# Shaping a nanobody against a plant MO25-like protein

The target is an MO25-like protein from flowering plants, possibly a single domain of it.

Target sequence: MLLDRSNSGVMMRYVSSKDNLRILMNLLRESSKNIQLEAFHVFKLFAANQSKPPEIVSILIANRSKLLRFFADFKTEKEDEQFEADKAQVVKEITVLQQTDRQ

Starting nanobody sequence: EVQLVESGGGVVQPGGSLRLSCAASGFPFGFYAMYWYRQAAGIERELIAAIGVFGTTNYVDSVKGRFTISRDNSENTMYLQMNSLRAEDTGLYYCARSRYLNSARRLTNVRVDSWGQGTLVTVSS

This is the structural model for those sequences.
């Protein structure tokens, strides 16, 4: 991806794409540990986005129980406080997620 | 592959200013938290400033109010503006990359996965 012209603009477009999110969730479910870790690094940006579009929210809610189950057993070989902090943030965001009207 | 190249170091008088740059290549810069570390002679590298993926910044107390970290994702470059420099700021300054989001929440135990070569800053009268 070579369109990194602005920090907030490029990142917001990427994390607003339902197609990108679906690809990442498939990689989490059906890939080797190394690929799962790389996919997690990108997936966490979707979950941490505080301005999620409704379609992203809908996909995350539809998959909430599967994602939470996956993350419960998902860990690094060695203790990694930053990984655990990022995972905890992702779990928190998914757990409290609700389809809300943002009038 | 992954490259981080610091520049902008030099010799400056106390009270002076310098602006450091870290040019990044070989990875999607905008998806990584970025850090500045420094190392004085005989001391371990210390984290001094952090900037997260979404632009949140954090600083250690010894540089707050004097140093400003920033990033320009269109140029794949991170910056450190250093003002009101003191003799104790002398050292080798490194940029570093981390794959974690939470640069601004913890300034201890940060896991860095890539380092630059460093640029020397000397503050002397």
């Amino acid at each position: 991806m070579l369109l990194d012209r602005s920090n907030s603009g490029v990142m917001m477009r990427y994390v607003s794409s339902k197609d990108n999110l679906r690809i990442l969730m498939n990689l989490l479910r059906e890939s080797s540990k190394n690929i799962q870790l790389e996919a997690f690094h990108v997936f966490k940006l979707f979950a941490a986005n505080q301005s999620k579009p409704p379609e992203i929210v809908s996909i995350l809610i539809a998959n909430r129980s599967k994602l939470l189950r996956f993350f419960a057993d998902f860990k690094t070989e060695k203790e990694d406080e930053q990984f655990e902090a990022d995972k905890a943030q992702v779990v928190k965001e998914i757990t409290v997620l609700q389809q809300t009207d943002r009038q | 592959e992954v490259q981080l190249v610091e520049s902008g170091g030099g010799v400056v008088q106390p009270g002076g200013s310098l602006r450091l740059s870290c040019a990044a290549s070989g990875f999607p810069f905008g998806f990584y938290a970025m850090y500045w570390y420094r190392q004085a002679a005989g001391i371990e590298r210390e984290l001094i400033a952090a900037i997260g993926v979404f632009g949140t910044t954090n600083y250690v107390d010894s540089v707050k109010g004097r140093f400003t970290i920033s990033r320009d994702n269109s140029e794949n470059t991170m910056y450190l503006q250093m003002n009101s420099l003191r003799a104790e700021d002398t050292g080798l300054y490194y940029c570093a990359r981390s794959r974690y989001l939470n640069s601004a929440r913890r300034l201890t135990n940060v896991r860095v996965d890539s380092w630059g070569q460093g640029t020397l800053v000397t503050v002397s009268s």

Residues are numbered sequentially along each chain, not by an antibody scheme. The target's site is mostly helical. Val10, Met11, Met12, Tyr14, Leu45 and Ala48 form a hydrophobic patch, while Glu38, His41, Lys44, Asp80, Gln82 and Asp86 make a more polar surface around Phe83. All structures and binding outcomes here are predictions, with no measurements behind them.

## The CDR1 loop

Step 1 applies Phe29Leu + Tyr32Met + Met34Thr to the starting nanobody, making it far more likely to bind, by the model. The starting design cannot be placed reliably on the target, whereas this variant can. None of the three new residues makes a lasting target contact, so direct contacts do not explain the gain. The swaps may reshape CDR1, and all three are carried forward.

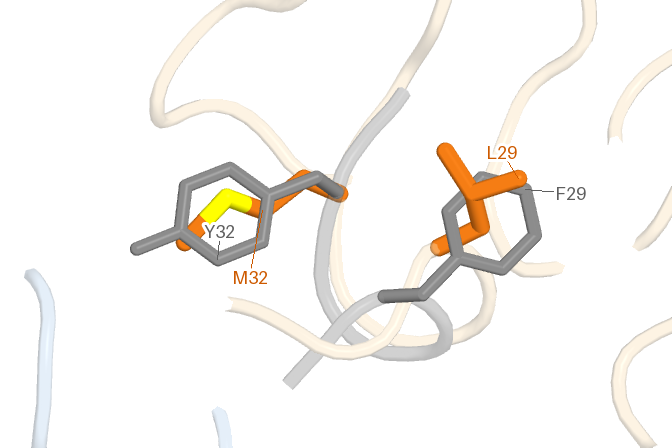
Tyr32Met and Phe29Leu, with the old binder laid onto the new pose, old side chains gray and new ones orange; target residues, blue in other close-ups, are too distant to draw. Throughout, dashed lines are the polar contacts of just the one model drawn; some don't hold up in repeat predictions, and the text doesn't count them.

## CDR3 and CDR1 across the site

Step 2, Pro28Thr + Tyr100Arg + Arg111His, is predicted to be very harmful. In the best design so far, Pro28 rests against target Asn7 and Met11. Binder Tyr100 lies against target His41, Gln82, Phe83 and Asp86 and hydrogen-bonds to Asp80, which also forms a salt bridge with binder Arg111. With all three replaced, no reliable complex emerges, and the blame cannot be divided.

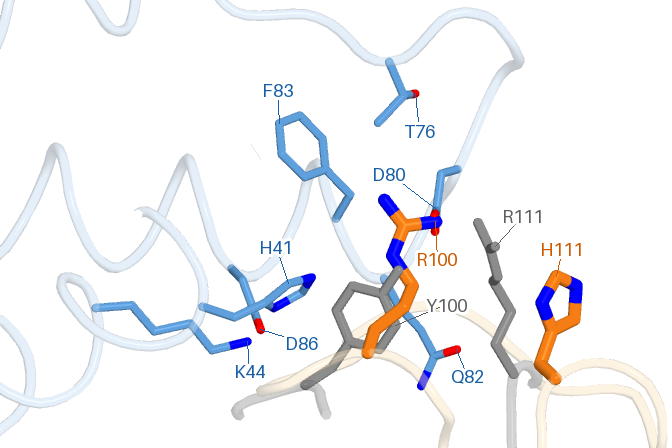
Tyr100Arg and Arg111His, laid onto the earlier pose near target His41, Asp80, Gln82, Phe83 and Asp86.

Step 3 makes the single swap Tyr100Trp, and the model finds the variant less likely to bind. Tryptophan still meets target His41, Gln82 and Phe83, but gives up the Asp80 hydrogen bond and the Asp86 contact. The binder shifts, gaining hydrogen bonds from its Asn102 and Asn109 while its Pro28 leaves target Met11 and its Tyr35 loses a bond to target Gln82. The gains apparently fail to cover the losses, and tyrosine stays.

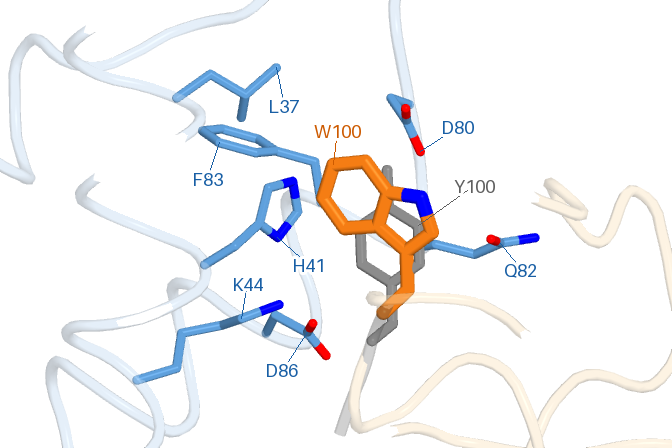
Tyr100Trp beside target His41, Asp80, Gln82, Phe83 and Asp86.

In step 4, Phe31Asn + Tyr100Ser + Thr108Lys makes predicted binding much less likely. Binder Phe31 normally covers target Met11 and Leu45, while Thr108 has no stable partner. The variant has no dependable placement, plausibly because two broad aromatic surfaces give way to small polar groups.

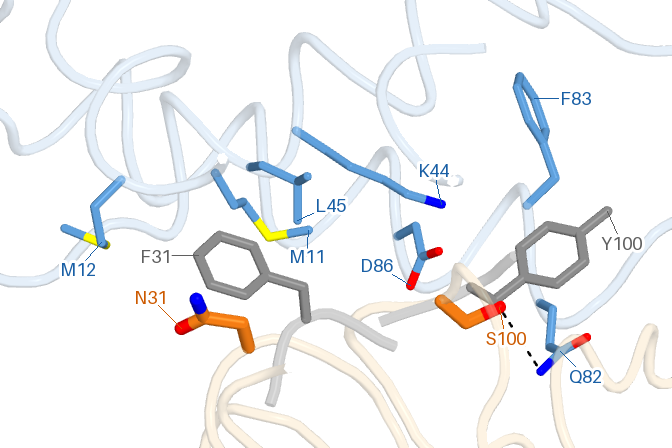
Tyr100Ser and Phe31Asn, with target Met11, Leu45, Gln82 and Phe83.

Step 5 combines Pro28Trp + Tyr35Ser + Val110Arg and is predicted to do great harm. The swaps replace the proline against target Asn7 and Met11, the tyrosine bonded to target Gln82, and a valine that grazes that same glutamine. The model no longer settles on a complex. Added bulk, added charge or the missing hydrogen bond could each contribute.

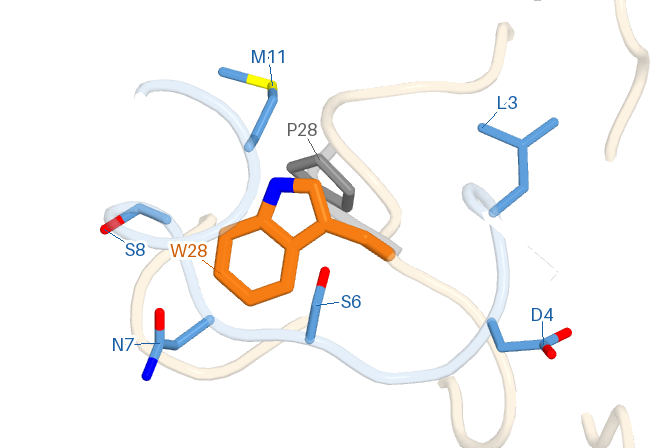
Pro28Trp near target Asn7, Ser8 and Met11.

Tyr100His, in step 6, leaves the nanobody less likely to bind, by the model. Histidine touches target Gln82 and hydrogen-bonds to Asp86, but loses His41, Phe83 and Asp80. Elsewhere, binder Phe31 and Phe54 gain contacts, while binder Asn102 loses its bond to target Asp86. The smaller ring seems unable to span this surface as tyrosine does.

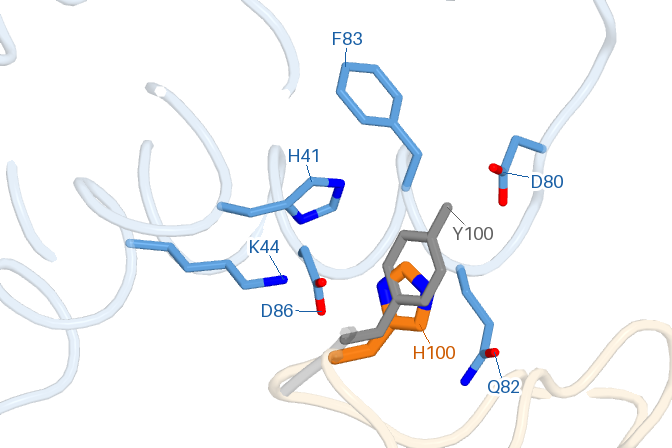
Tyr100His among target His41, Asp80, Gln82, Phe83 and Asp86.

Step 7 introduces Phe31Trp + Tyr100Lys + Val110Ile, a set predicted to be strongly harmful. It enlarges the ring facing target Met11 and Leu45, puts a flexible cation where tyrosine meets target His41 and Phe83, and alters a marginal contact with Gln82. No convincing arrangement results, and no single swap can be blamed. The step 1 variant remains the best design so far.

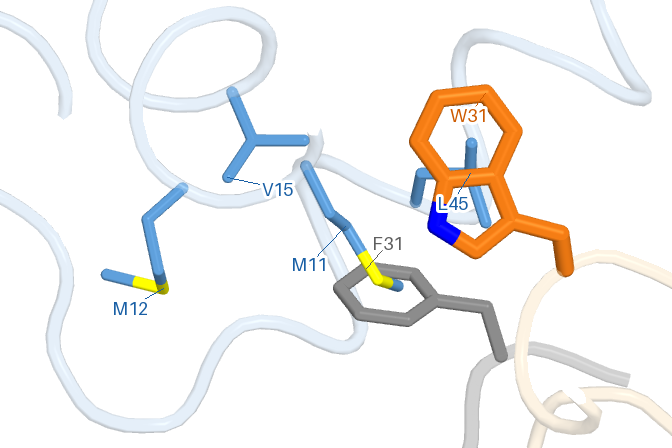
Phe31Trp beside target Met11, Met12, Val15 and Leu45.

Step 8 introduces Gly30Asp + Tyr100Trp + Val110Pro, a set predicted to be helpful. Where binder Gly30 has no steady partner, Asp30 rests on target Met11 and hydrogen-bonds to the backbone of Val10 and Met11. These residues begin a helix, where exposed backbone NH groups generally suit a carboxylate. Binder Trp100 makes the same contacts as in step 3, and Pro110 only brushes target Gln82.

The binder also shifts, bringing its Phe31, Val53 and Phe54 against target Val10, Leu45 and Met11, respectively, at the cost of the earlier Pro28 and Tyr35 contacts. Since Tyr100Trp alone is predicted to be harmful, the benefit probably depends on its companions. All three swaps are carried forward.

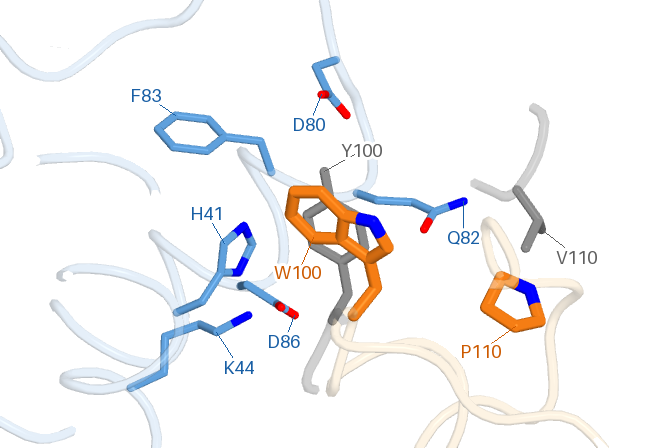
Tyr100Trp and Val110Pro, with target His41, Asp80, Gln82 and Phe83.

## CDR1 at the start of a target helix

Step 9 tries Asp30Trp, which makes binding far less likely in the model. The backbone hydrogen bonds to target Val10 and Met11 disappear, and the binder adopts a different orientation, with Trp30 against target Ala48 and Asn49. A large hydrophobic ring appears to be no substitute for those bonds.

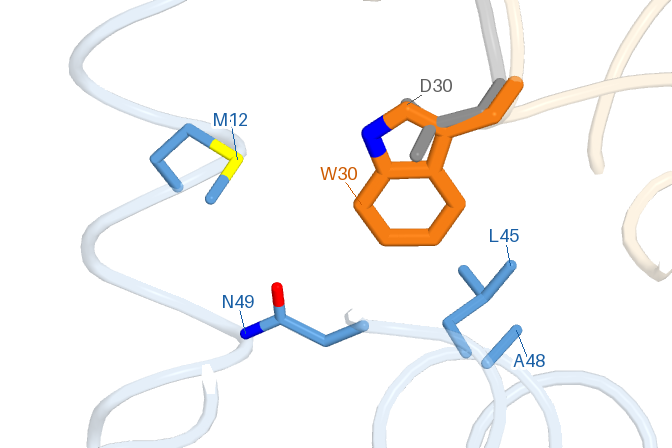
Asp30Trp, with the old binder laid onto the new pose, near target Met12, Leu45, Ala48 and Asn49.

For step 10, Phe31Leu, the prediction is severe harm. Binder Phe31 now reaches target Val10, Met11, Tyr14 and Leu45, and with leucine the complex becomes uncertain. Hydrophobicity alone seems insufficient, which suggests that the size and flat shape of the phenyl ring matter.

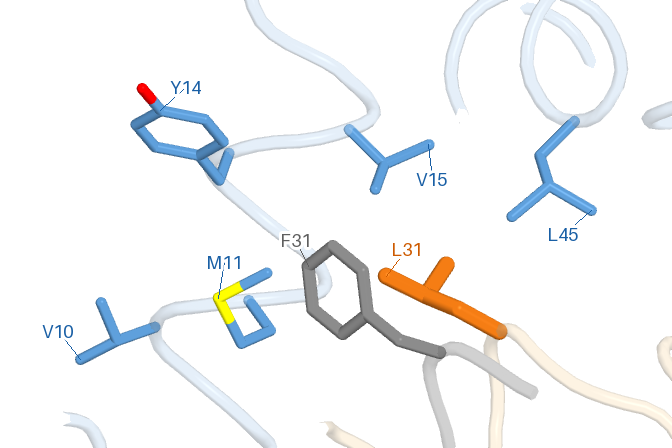
Phe31Leu among target Val10, Met11, Tyr14 and Leu45.

Step 11 is the reversion Asp30Gly, and the variant is much less likely to bind, by the model. Glycine makes none of aspartate's contacts, and as the binder shifts, its Phe31 leaves target Val10 and its Phe54 leaves target Met11. Because Trp100 and Pro110 remain, this step isolates Asp30 as an important part of the step 8 design.

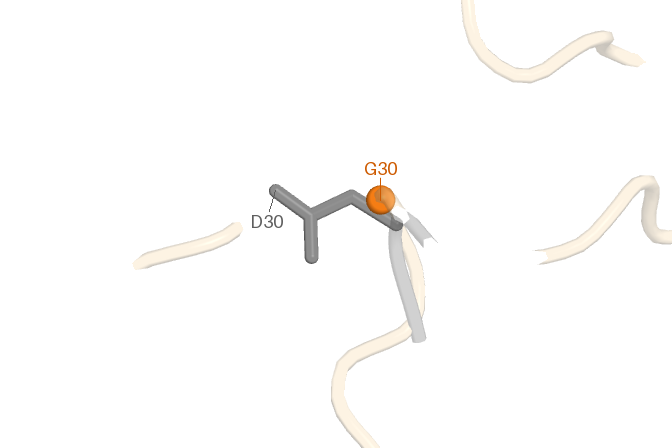
Asp30Gly, with the old binder laid onto the new pose and no target residue near enough to draw.

In step 12, Asp30Arg is predicted to be highly harmful. A long, positive hydrogen-bond donor replaces the short acceptor facing target Val10 and Met11, and the binder cannot be placed with confidence. All three replacements fit the inference that this helix end favors a compact, negative acceptor. Asp30 stays.

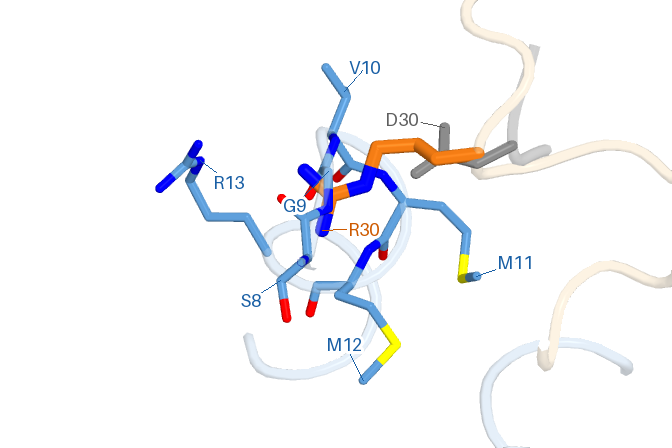
Asp30Arg, laid onto the earlier pose beside target Gly9, Val10, Met11 and Arg13.

## CDR3 beside target Asp80

Step 13 makes the swap Arg111Asn, and the modelled likelihood of binding falls sharply. Binder Arg111 forms a salt bridge with target Asp80 and contacts Gln82 through both packing and a backbone hydrogen bond. The asparagine variant finds no reliable position, probably because it lacks arginine's charge and reach.

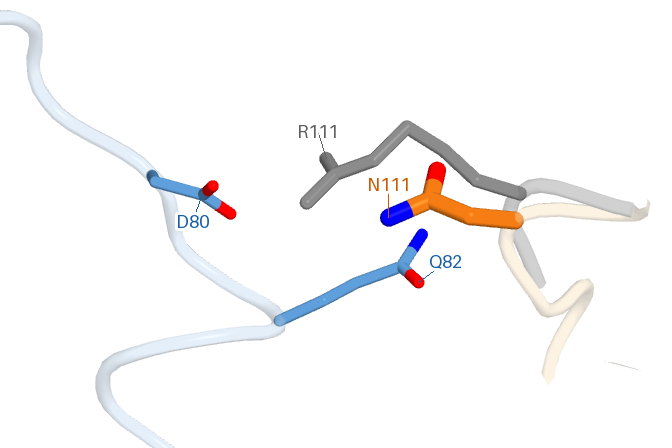
Arg111Asn, laid onto the earlier pose beside target Asp80 and Gln82.

## Around the hydrophobic patch

Step 14 places Val53Pro in CDR2 and is predicted to be helpful. Both side chains lie against target Leu45, so the contacts do not explain the difference. Proline may steady the loop in a suitable shape. This variant becomes the best design so far.

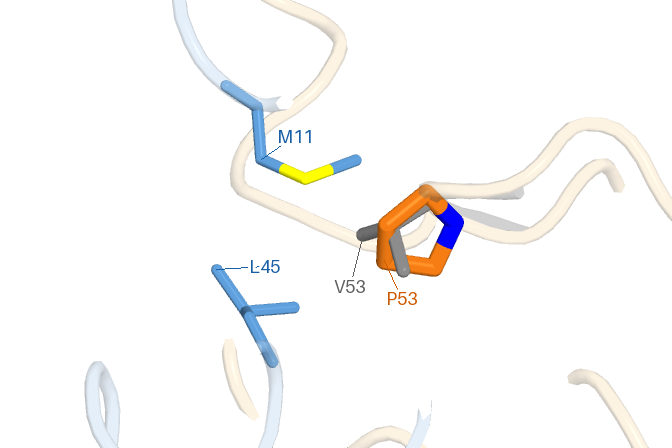
Val53Pro next to target Met11 and Leu45.

With Pro28Phe in step 15, the nanobody is about as likely to bind as before, by the model. Either residue touches target Val10, and the larger ring finds no further partner. The position appears to have room to spare, and proline is kept.

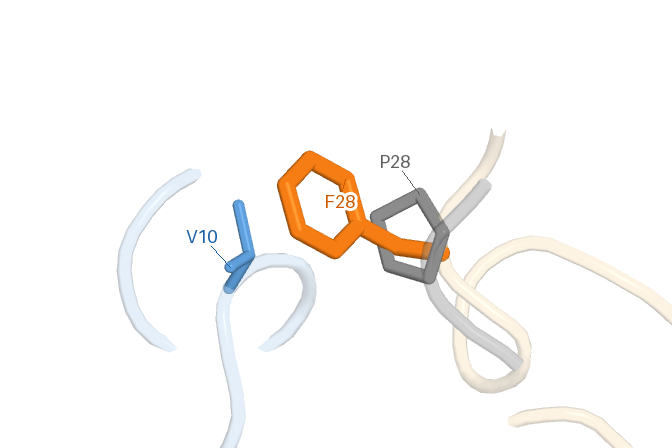
Pro28Phe next to target Val10.

## CDR3 on the polar surface

Step 16, Arg99Phe + Trp100Leu + Asn102Ser, is predicted to be very harmful. Binder Arg99 forms a salt bridge with target Glu38 and contacts His41 and Lys44, whereas Phe99 lies against target Arg5, Met11 and Leu45. Binder Leu100 keeps target Gln82 but loses His41 and Phe83. Ser102 preserves the contacts with target Ala85 and Asp86 and adds a hydrogen bond. The binder shifts, and its Asp30 leaves target Gly9. The lost salt bridge and aromatic packing are plausible causes, though neither is tested alone, and the swaps are dropped.

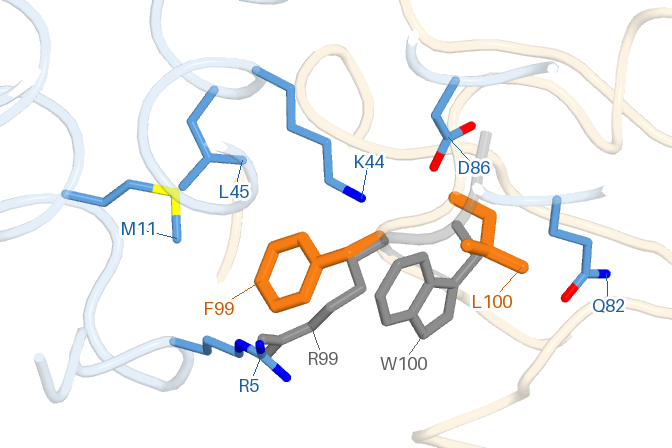
Arg99Phe and Trp100Leu, with the old binder laid onto the new pose, near target Arg5, Met11, Leu45 and Gln82.

## The whole interface

The best design overall comes from step 14 and carries Phe29Leu + Gly30Asp + Tyr32Met + Met34Thr + Val53Pro + Tyr100Trp + Val110Pro. The model is confident of its interface and finds it far more likely to bind than the starting nanobody.

Final sequence: EVQLVESGGGVVQPGGSLRLSCAASGFPLDFMATYWYRQAAGIERELIAAIGPFGTTNYVDSVKGRFTISRDNSENTMYLQMNSLRAEDTGLYYCARSRWLNSARRLTNPRVDSWGQGTLVTVSS

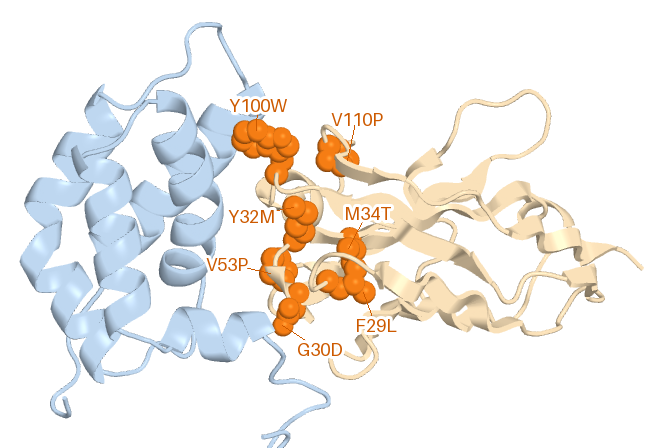
The final complex, with the target pale blue, the binder pale orange and side chains that differ from the start as orange spheres.

The predictions favor a binder that engages both parts of the site. On the hydrophobic side, they favor aspartate at binder position 30, bonded to the backbone of target Val10 and Met11, and phenylalanine at 31. Binder Pro53 and Phe54 complete the cover over target Leu45, while position 28 accepts proline or phenylalanine.

On the polar side, they favor binder Arg111 paired with target Asp80 and, on less direct evidence, Arg99 paired with target Glu38. Binder position 100 suits a large aromatic ring that reaches target His41 and Phe83: tyrosine does better in the direct comparison, and tryptophan serves alongside Asp30 and Pro110. The predictions argue against glycine, bulk or positive charge at 30, leucine at 31, a short neutral residue at 111, and combinations that remove the aromatic ring at 100.